# Side-chain requirements of a minibinder against ModE

The target was the DNA-binding transcriptional regulator ModE from an unclassified Syntrophorhabdus.

Target sequence: MEIHFDVWLDHQGKAFGEECFRLLEAVETTGSLNKAAAEVNLSYGGVLRVLRRSEERLGFALLERRIGGSSGGGSRLTPEAMDLMARYRLFTEELLRATRHIYKEHVDLDERSIH

Starting binder: ESLYITARVKAEGDLIIVYLKMEVGDKTAYFILVYDENGEPTIYPFYDKDSKNAEKLKEFLKS

Computed backbone of the complex, before any changes:
Amino acid sequence: MEIHFDVWLDHQGKAFGEECFRLLEAVETTGSLNKAAAEVNLSYGGVLRVLRRSEERLGFALLERRIGGSSGGGSRLTPEAMDLMARYRLFTEELLRATRHIYKEHVDLDERSIH
Amino acid sequence: ESLYITARVKAEGDLIIVYLKMEVGDKTAYFILVYDENGEPTIYPFYDKDSKNAEKLKEFLKS
């Protein structure tokens, strides 16, 4: 059975979800917002819109420029974003576990009605 | 068959509240999960009946 998640952290609305999480993962890996955009199949403008919406609702910045001064091309996660990523990762793992339990206890009645 | 989960996760004081919709086949069920400091959630099911709580949860998950 395949499980599909659409999980949002809520802070005055949908503040942080899978799309932004994957974008920030790509920035962690590449160090570049442009390269991260390509990895997640978004335009650079699309990436900026995703980040802006999340930052507005969260109340803190997600990216900062890399120390050492290349303008425009170098990006890294803020400390706040790194903490958010860690919390989101751990919580989605817990939620997957809880979802399997809920399915077995409250939804998967067809196994019992086969008999 | 596929299991689809839509969830909104909200901090309320010291609690984490998860508003959850679960879909499989033509079945839909709604849940609220309450996590306190102990780590195991309390699970409140709301089946697709005409309960006021299920309708409020459905509207919240749409927004």

All structures and binding effects described here are computed estimates, and only experiment could confirm them.

## The first strand and the adjoining sheet

The first step was Ser2Asp + Leu20Met + Lys27Arg. In the binder, Ser2 had hydrogen-bonded to target His4, Leu20 had grazed target Leu95 and Thr99, and Lys27 had formed a salt bridge with target Asp110. The variant's predicted binding was stronger than that of the starting design, and it became the incumbent, the best design so far. Asp2 kept the bond to His4 and added one to the backbone of target Glu2, despite their like charges. Met20 settled against Leu95, and Arg27 traded the salt bridge for contact with target Ile114. Closer packing may have helped, but no mutation could be credited alone.

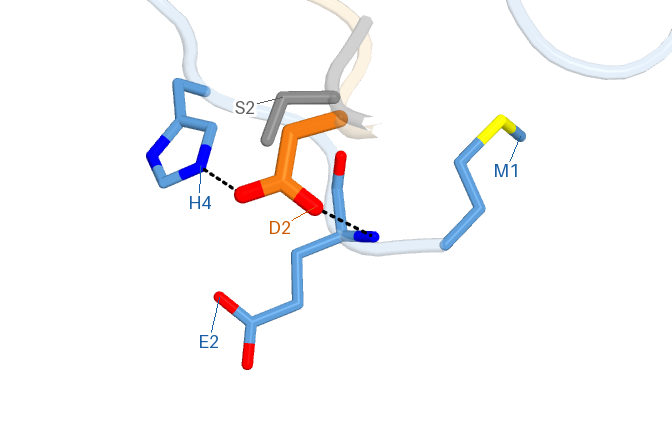
Ser2Asp beside target Met1, Glu2 and His4, with the old side chain in gray, the new one in orange and the target's residues in blue. Only one of the repeated predictions is pictured each time, with dashes for its possible hydrogen bonds; the text goes by what most predictions agree on, which may be fewer bonds.

The next step, Ala29Val, altered a third-strand residue that had no steady contact with the target. Judged against the incumbent, it conferred improved predicted binding and was retained. Val29 reached Val107 of the target helix, and binder Tyr47 gained packing against target His106, although binder Val18 lost target Leu95. The larger, branched side chain probably covered a hydrophobic patch beyond the reach of alanine.

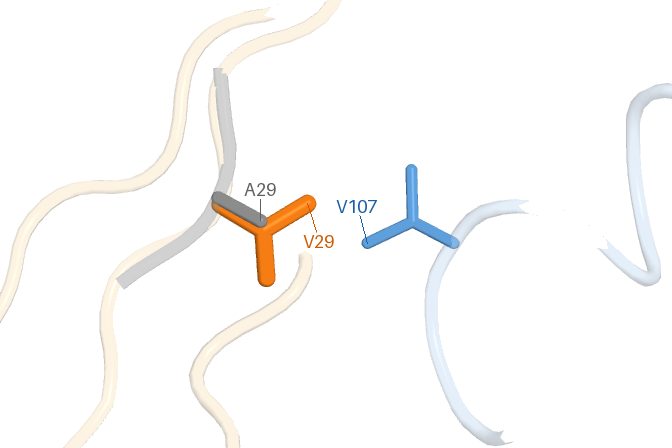
Ala29Val beside target Val107.

In Ile5Val + Leu57Ile, Ile5 of the binder's first strand had paired through its backbone with target His4 and Asp6 while resting against Phe5 and Thr99. Leu57, in the binder's helix, had no steady target contact. With these mutations in place, predicted affinity rose, and both were kept. Val5 preserved the pairing and the Phe5 contact but let go of Thr99, Ile57 stayed out of the interface, and binder Arg8 gained contact with target Asp10 and Gly13. These shifts did not clearly explain the gain.

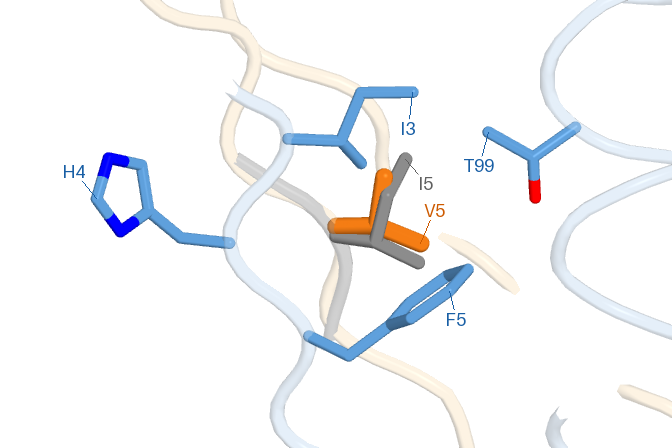
Ile5Val among target Ile3, His4, Phe5 and Thr99.

Ala7Thr + Pro41Leu + Ile43Val followed. Binder Ala7 had paired with target Asp6 and Trp8 and touched Val7; in the fourth strand, Pro41 had no steady partner and Ile43 lay against target Ile102. Predicted binding got better, making this variant the incumbent. Thr7 kept the pairing, added a hydrogen bond to the Asp6 backbone and reached target Leu95. Leu41 brushed target Ala98, Val43 still met Ile102, and binder Val5 regained Thr99. Threonine suits a strand and offers both a hydroxyl and a methyl group, but its contribution was not isolated.

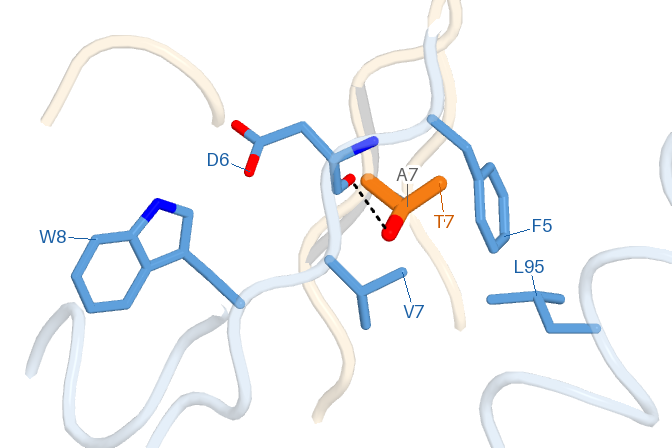
Ala7Thr among target Phe5, Asp6, Val7, Trp8 and Leu95.

Asp2Ser + Thr7Ala restored the starting residues at two binder positions that had been hydrogen-bonding to the target backbone, at Glu2 and Asp6 respectively. The variant's computed binding was on par with that of the incumbent, which stayed in place. Ser2 only grazed Glu2 and His4, while Ala7 kept the strand pairing and returned to Val7. The extra hydrogen bonds thus appeared dispensable, although renewed packing by binder Val18 and Met20 may have offset their loss.

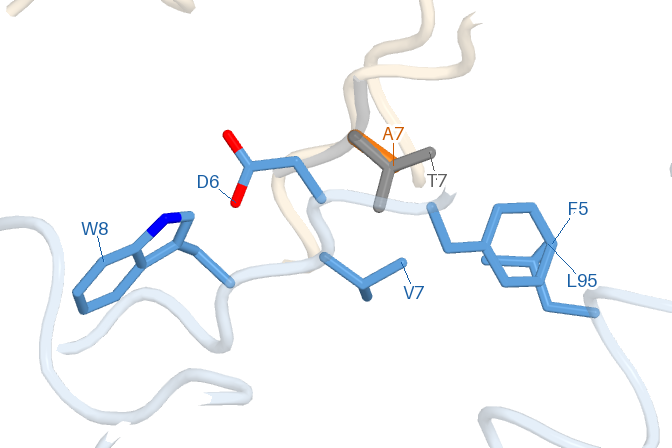
Thr7Ala among target Phe5, Asp6, Val7, Trp8 and Leu95.

## The ends of the paired strand and their neighbours

Leu3Val + Val9Ser changed both ends of the binder's first strand. Leu3 had nestled among target Met1, Ile3 and Tyr103, and Val9 against target Leu9 and Phe91. Relative to the incumbent, the pair conferred diminished predicted binding and was discarded. Backbone pairing survived and Val3 kept the same partners, but Ser9 lost Leu9. A small polar residue probably served this hydrophobic site poorly, though the shorter side chain at position 3 may also have mattered.

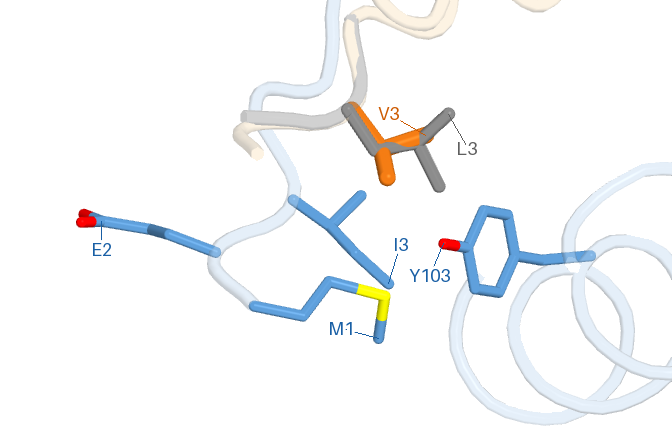
Leu3Val among target Met1, Glu2, Ile3 and Tyr103.

Val9His + Arg27Tyr + Leu33Phe replaced the binder's contact with Leu9 and Phe91, an arginine that by now touched target Val107 and bonded to its backbone, and a leucine lying against target Ile102. On introducing them, predicted affinity fell sharply, and the variant was rejected. It could not be placed on the target with confidence, so its contacts were unknown. Rings at positions 9 and 33 might have crowded sites fitted to aliphatic side chains.

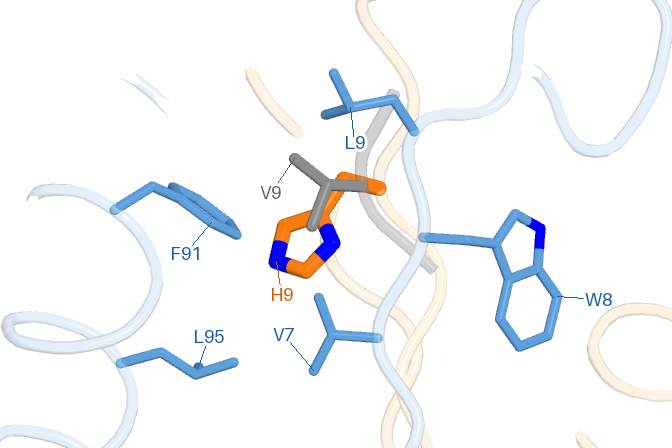
Val9His with target Val7, Trp8, Leu9, Phe91 and Leu95.

Leu3Ala + Arg8Leu + Phe60Leu revisited binder Leu3. Of the other two residues, Arg8 had formed a salt bridge with target Asp10 and touched Trp8 and Lys14, while Phe60 had merely skimmed Asp10. Here modelled binding got worse, and the incumbent stood. Ala3 kept its backbone bonds and Ile3 but lost Met1 and Tyr103; Leu8 touched Trp8 and Asp10 without a salt bridge, and Leu60 made no steady contact. Either the lost hydrophobic cover or the lost charge pair could have been responsible.

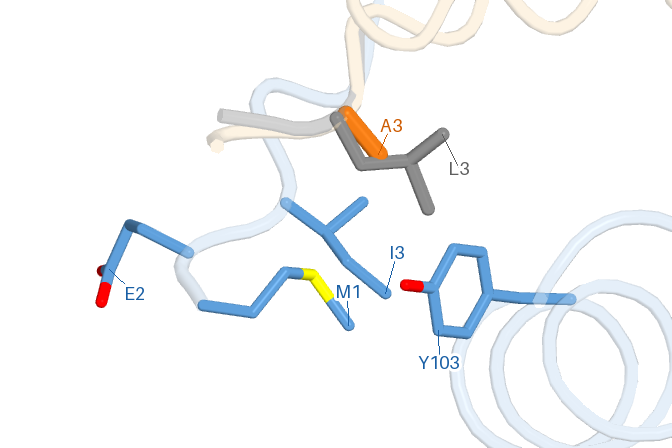
Leu3Ala with target Met1, Glu2, Ile3 and Tyr103.

Leu3Tyr + Val29Pro + Tyr47Phe enlarged the residue facing target Met1, Ile3 and Tyr103, and altered the binder's contacts with Val107 and His106, to which Tyr47 had been hydrogen-bonded. Predicted binding was much weaker than the incumbent's, and none of the mutations was kept. Tyr3 retained its side-chain partners but lost the backbone bond to target His4. Pro29 scarcely reached Val107, and Phe47, lacking a hydroxyl, touched His106 without bonding. Proline has no amide hydrogen and may also have disturbed the binder's sheet.

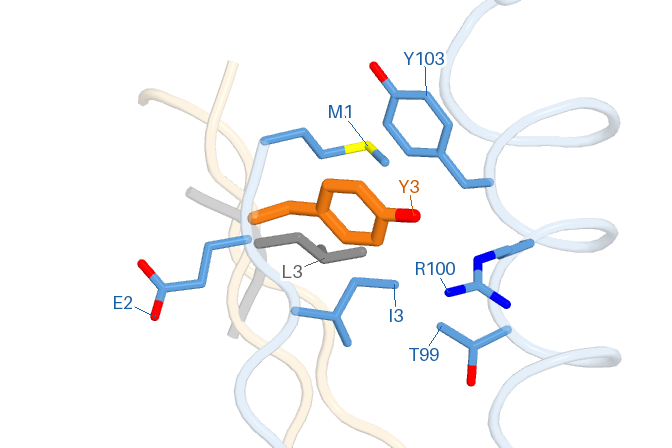
Leu3Tyr among target Met1, Glu2, Ile3, Thr99, Arg100 and Tyr103.

## Position 7 and the rim

In Thr7Ser + Ser63Met, binder Thr7 had been touching target Leu95 and bonding to the Asp6 backbone, while the terminal Ser63 lay just within reach of target Lys14. Set against the incumbent, the pair conferred no appreciable change in predicted binding and was not adopted. Ser7 maintained the strand pairing and touched Val7 instead, as alanine had, and Met63 remained marginal. Position 7 seemed to accept several small residues.

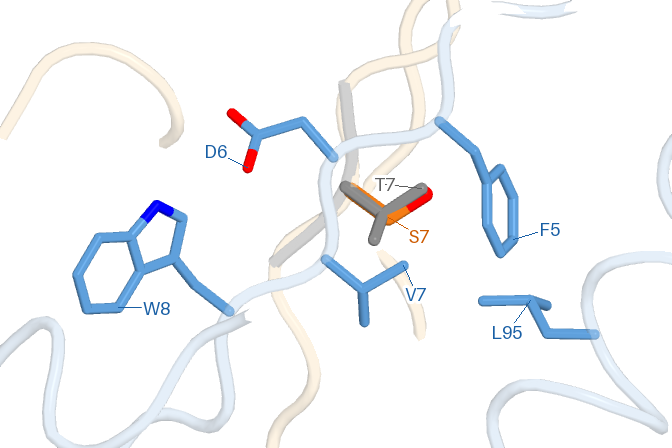
Thr7Ser among target Phe5, Asp6, Val7, Trp8 and Leu95.

Glu1Thr + Arg27Ala altered the binder's first residue, in slight contact with target Met1, and the arginine engaged with target Val107. With both introduced, predicted affinity held, leaving the incumbent unchanged. Thr1 was just as peripheral, and Ala27 had no steady contact. The arginine apparently added little, perhaps because binder Met22, Val29 and Phe31 also covered Val107.

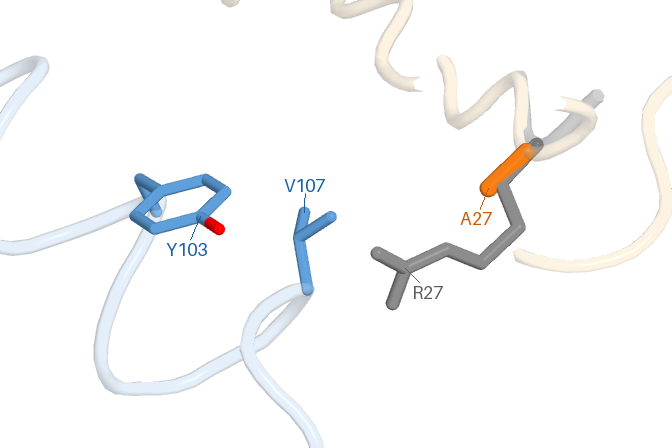
Arg27Ala near target Tyr103 and Val107.

## The helix face and the amino-terminal corner

Leu33Lys + Tyr35Arg + Phe60His involved the third-strand residues resting on target Ile102 and Phe91, along with binder Phe60 at the fringe of target Asp10. Predicted binding got far worse, and the variant was set aside. No reliable bound structure emerged. Placing positive charges against the hydrophobic face of the helix was a plausible cause, since burying a charge strips it of water.

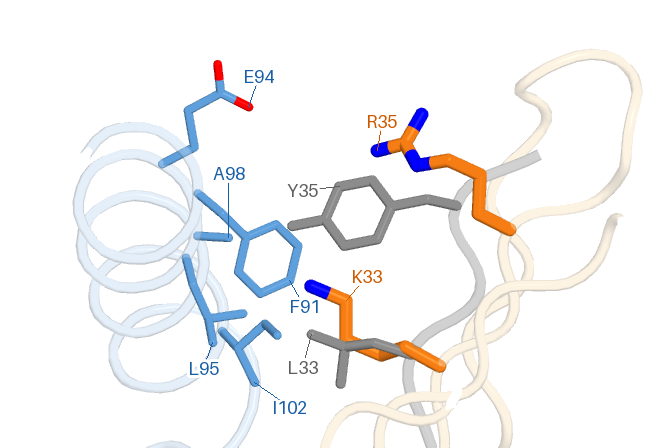
Leu33Lys + Tyr35Arg with target Phe91, Glu94, Leu95, Ala98 and Ile102.

Leu3Thr + Ile16Val + Phe60Val shortened the binder side chains facing the Met1, Ile3 and Tyr103 cluster, Phe91 and Asp10, respectively. This variant's computed binding was weaker than that of the incumbent, which was retained. Val16 still reached Phe91 and Val60 had no steady contact, while Thr3, like alanine before it, lost Met1 and Tyr103. Every replacement of Leu3 had accompanied a predicted decline, suggesting that leucine fitted this corner well, although none was tested alone.

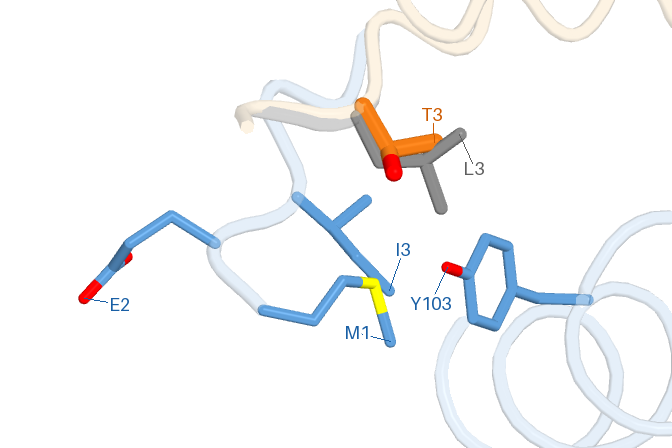
Leu3Thr with target Met1, Glu2, Ile3 and Tyr103.

In Met22Ser + Pro45Leu + Tyr47His, binder Met22 had stretched across target Thr99, Ile102, Tyr103 and Val107, while Pro45 and Tyr47 had both met target His106. Compared with the incumbent, the combination conferred greatly diminished predicted binding and was dropped. The model gave no trustworthy complex. Serine could hardly have covered the surface spanned by methionine, but the changes around His106 may have shared the blame.

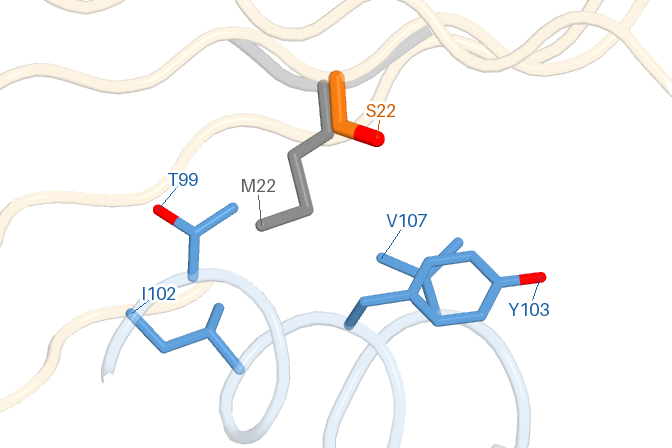
Met22Ser, with the variant laid onto the earlier design's pose, beside target Thr99, Ile102, Tyr103 and Val107.

Tyr35Asn + Tyr47Arg exchanged the binder tyrosines that touched target Phe91 and His106. With these substitutions, predicted affinity fell, so neither was carried forward. Arg47 kept a hydrogen bond to His106 and gained a salt bridge with target Asp110, but Asn35 lost steady contact, and binder Val9 slipped from target Leu9. The new charge pair apparently did not make up for the lost aromatic packing.

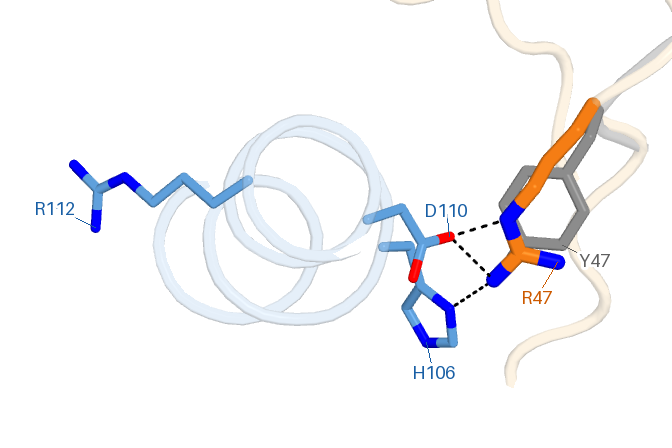
Tyr47Arg near target His106, Asp110 and Arg112.

Asp2Ser on its own replaced the binder aspartate that hydrogen-bonded to target His4 and the Glu2 backbone. Predicted binding stayed where it was, and the incumbent was kept. Ser2 touched both residues only lightly. The aspartate's bonds may have been worth little in a terminal loop, or been cancelled by repulsion from Glu2.

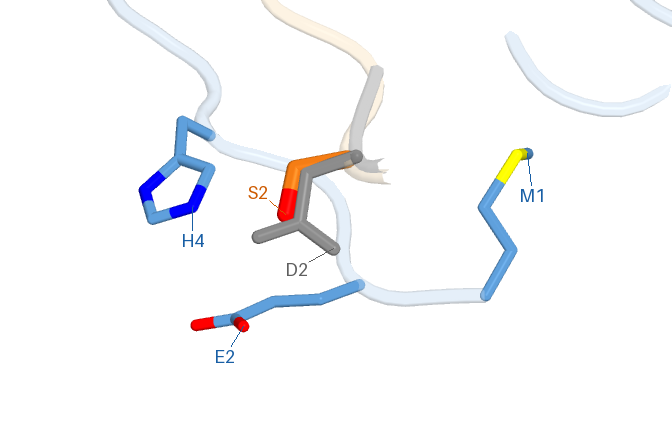
Asp2Ser beside target Met1, Glu2 and His4.

## The resulting design and the target's preferences

The best design was the incumbent established in the fourth step, carrying Ser2Asp + Ile5Val + Ala7Thr + Leu20Met + Lys27Arg + Ala29Val + Pro41Leu + Ile43Val + Leu57Ile. Its interface was modelled with confidence, and its predicted binding far exceeded that of the starting design.

Final binder: EDLYVTTRVKAEGDLIIVYMKMEVGDRTVYFILVYDENGELTVYPFYDKDSKNAEKIKEFLKS

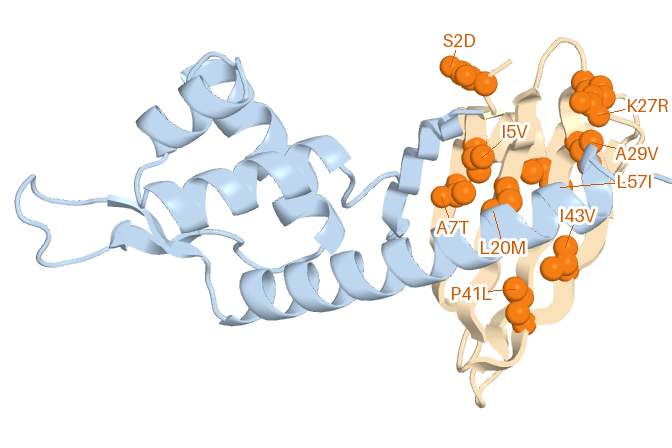
The whole final complex, with the target in pale blue, the binder in pale orange and the side chains that differ from the start as orange spheres.

The predictions favored a binder strand paired with the target's backbone from Glu2 to Asp10, joined to a hydrophobic sheet covering the helix from Phe91 to Val107. Along that strand they favored Leu3 against target Met1, Ile3 and Tyr103, valine at positions 5 and 9, a small residue at position 7, and Arg8 opposite target Asp10. Over the helix, they favored Met22 across its middle, aliphatic residues at positions 33 and 43 against Ile102, Tyr35 against Phe91, and Pro45 and Tyr47 at His106. Val29 against target Val107 was the only gain traced to a single mutation; the other preferences were inferred from contacts and combined changes.

Binder positions 1, 2 and 63 appeared tolerant, and position 27 accepted alanine. The predictions argued against shrinking or greatly enlarging Leu3, placing proline at position 29, crowding positions 9 and 33 with rings, and putting polar or charged side chains in place of those that covered the target's hydrophobic surface.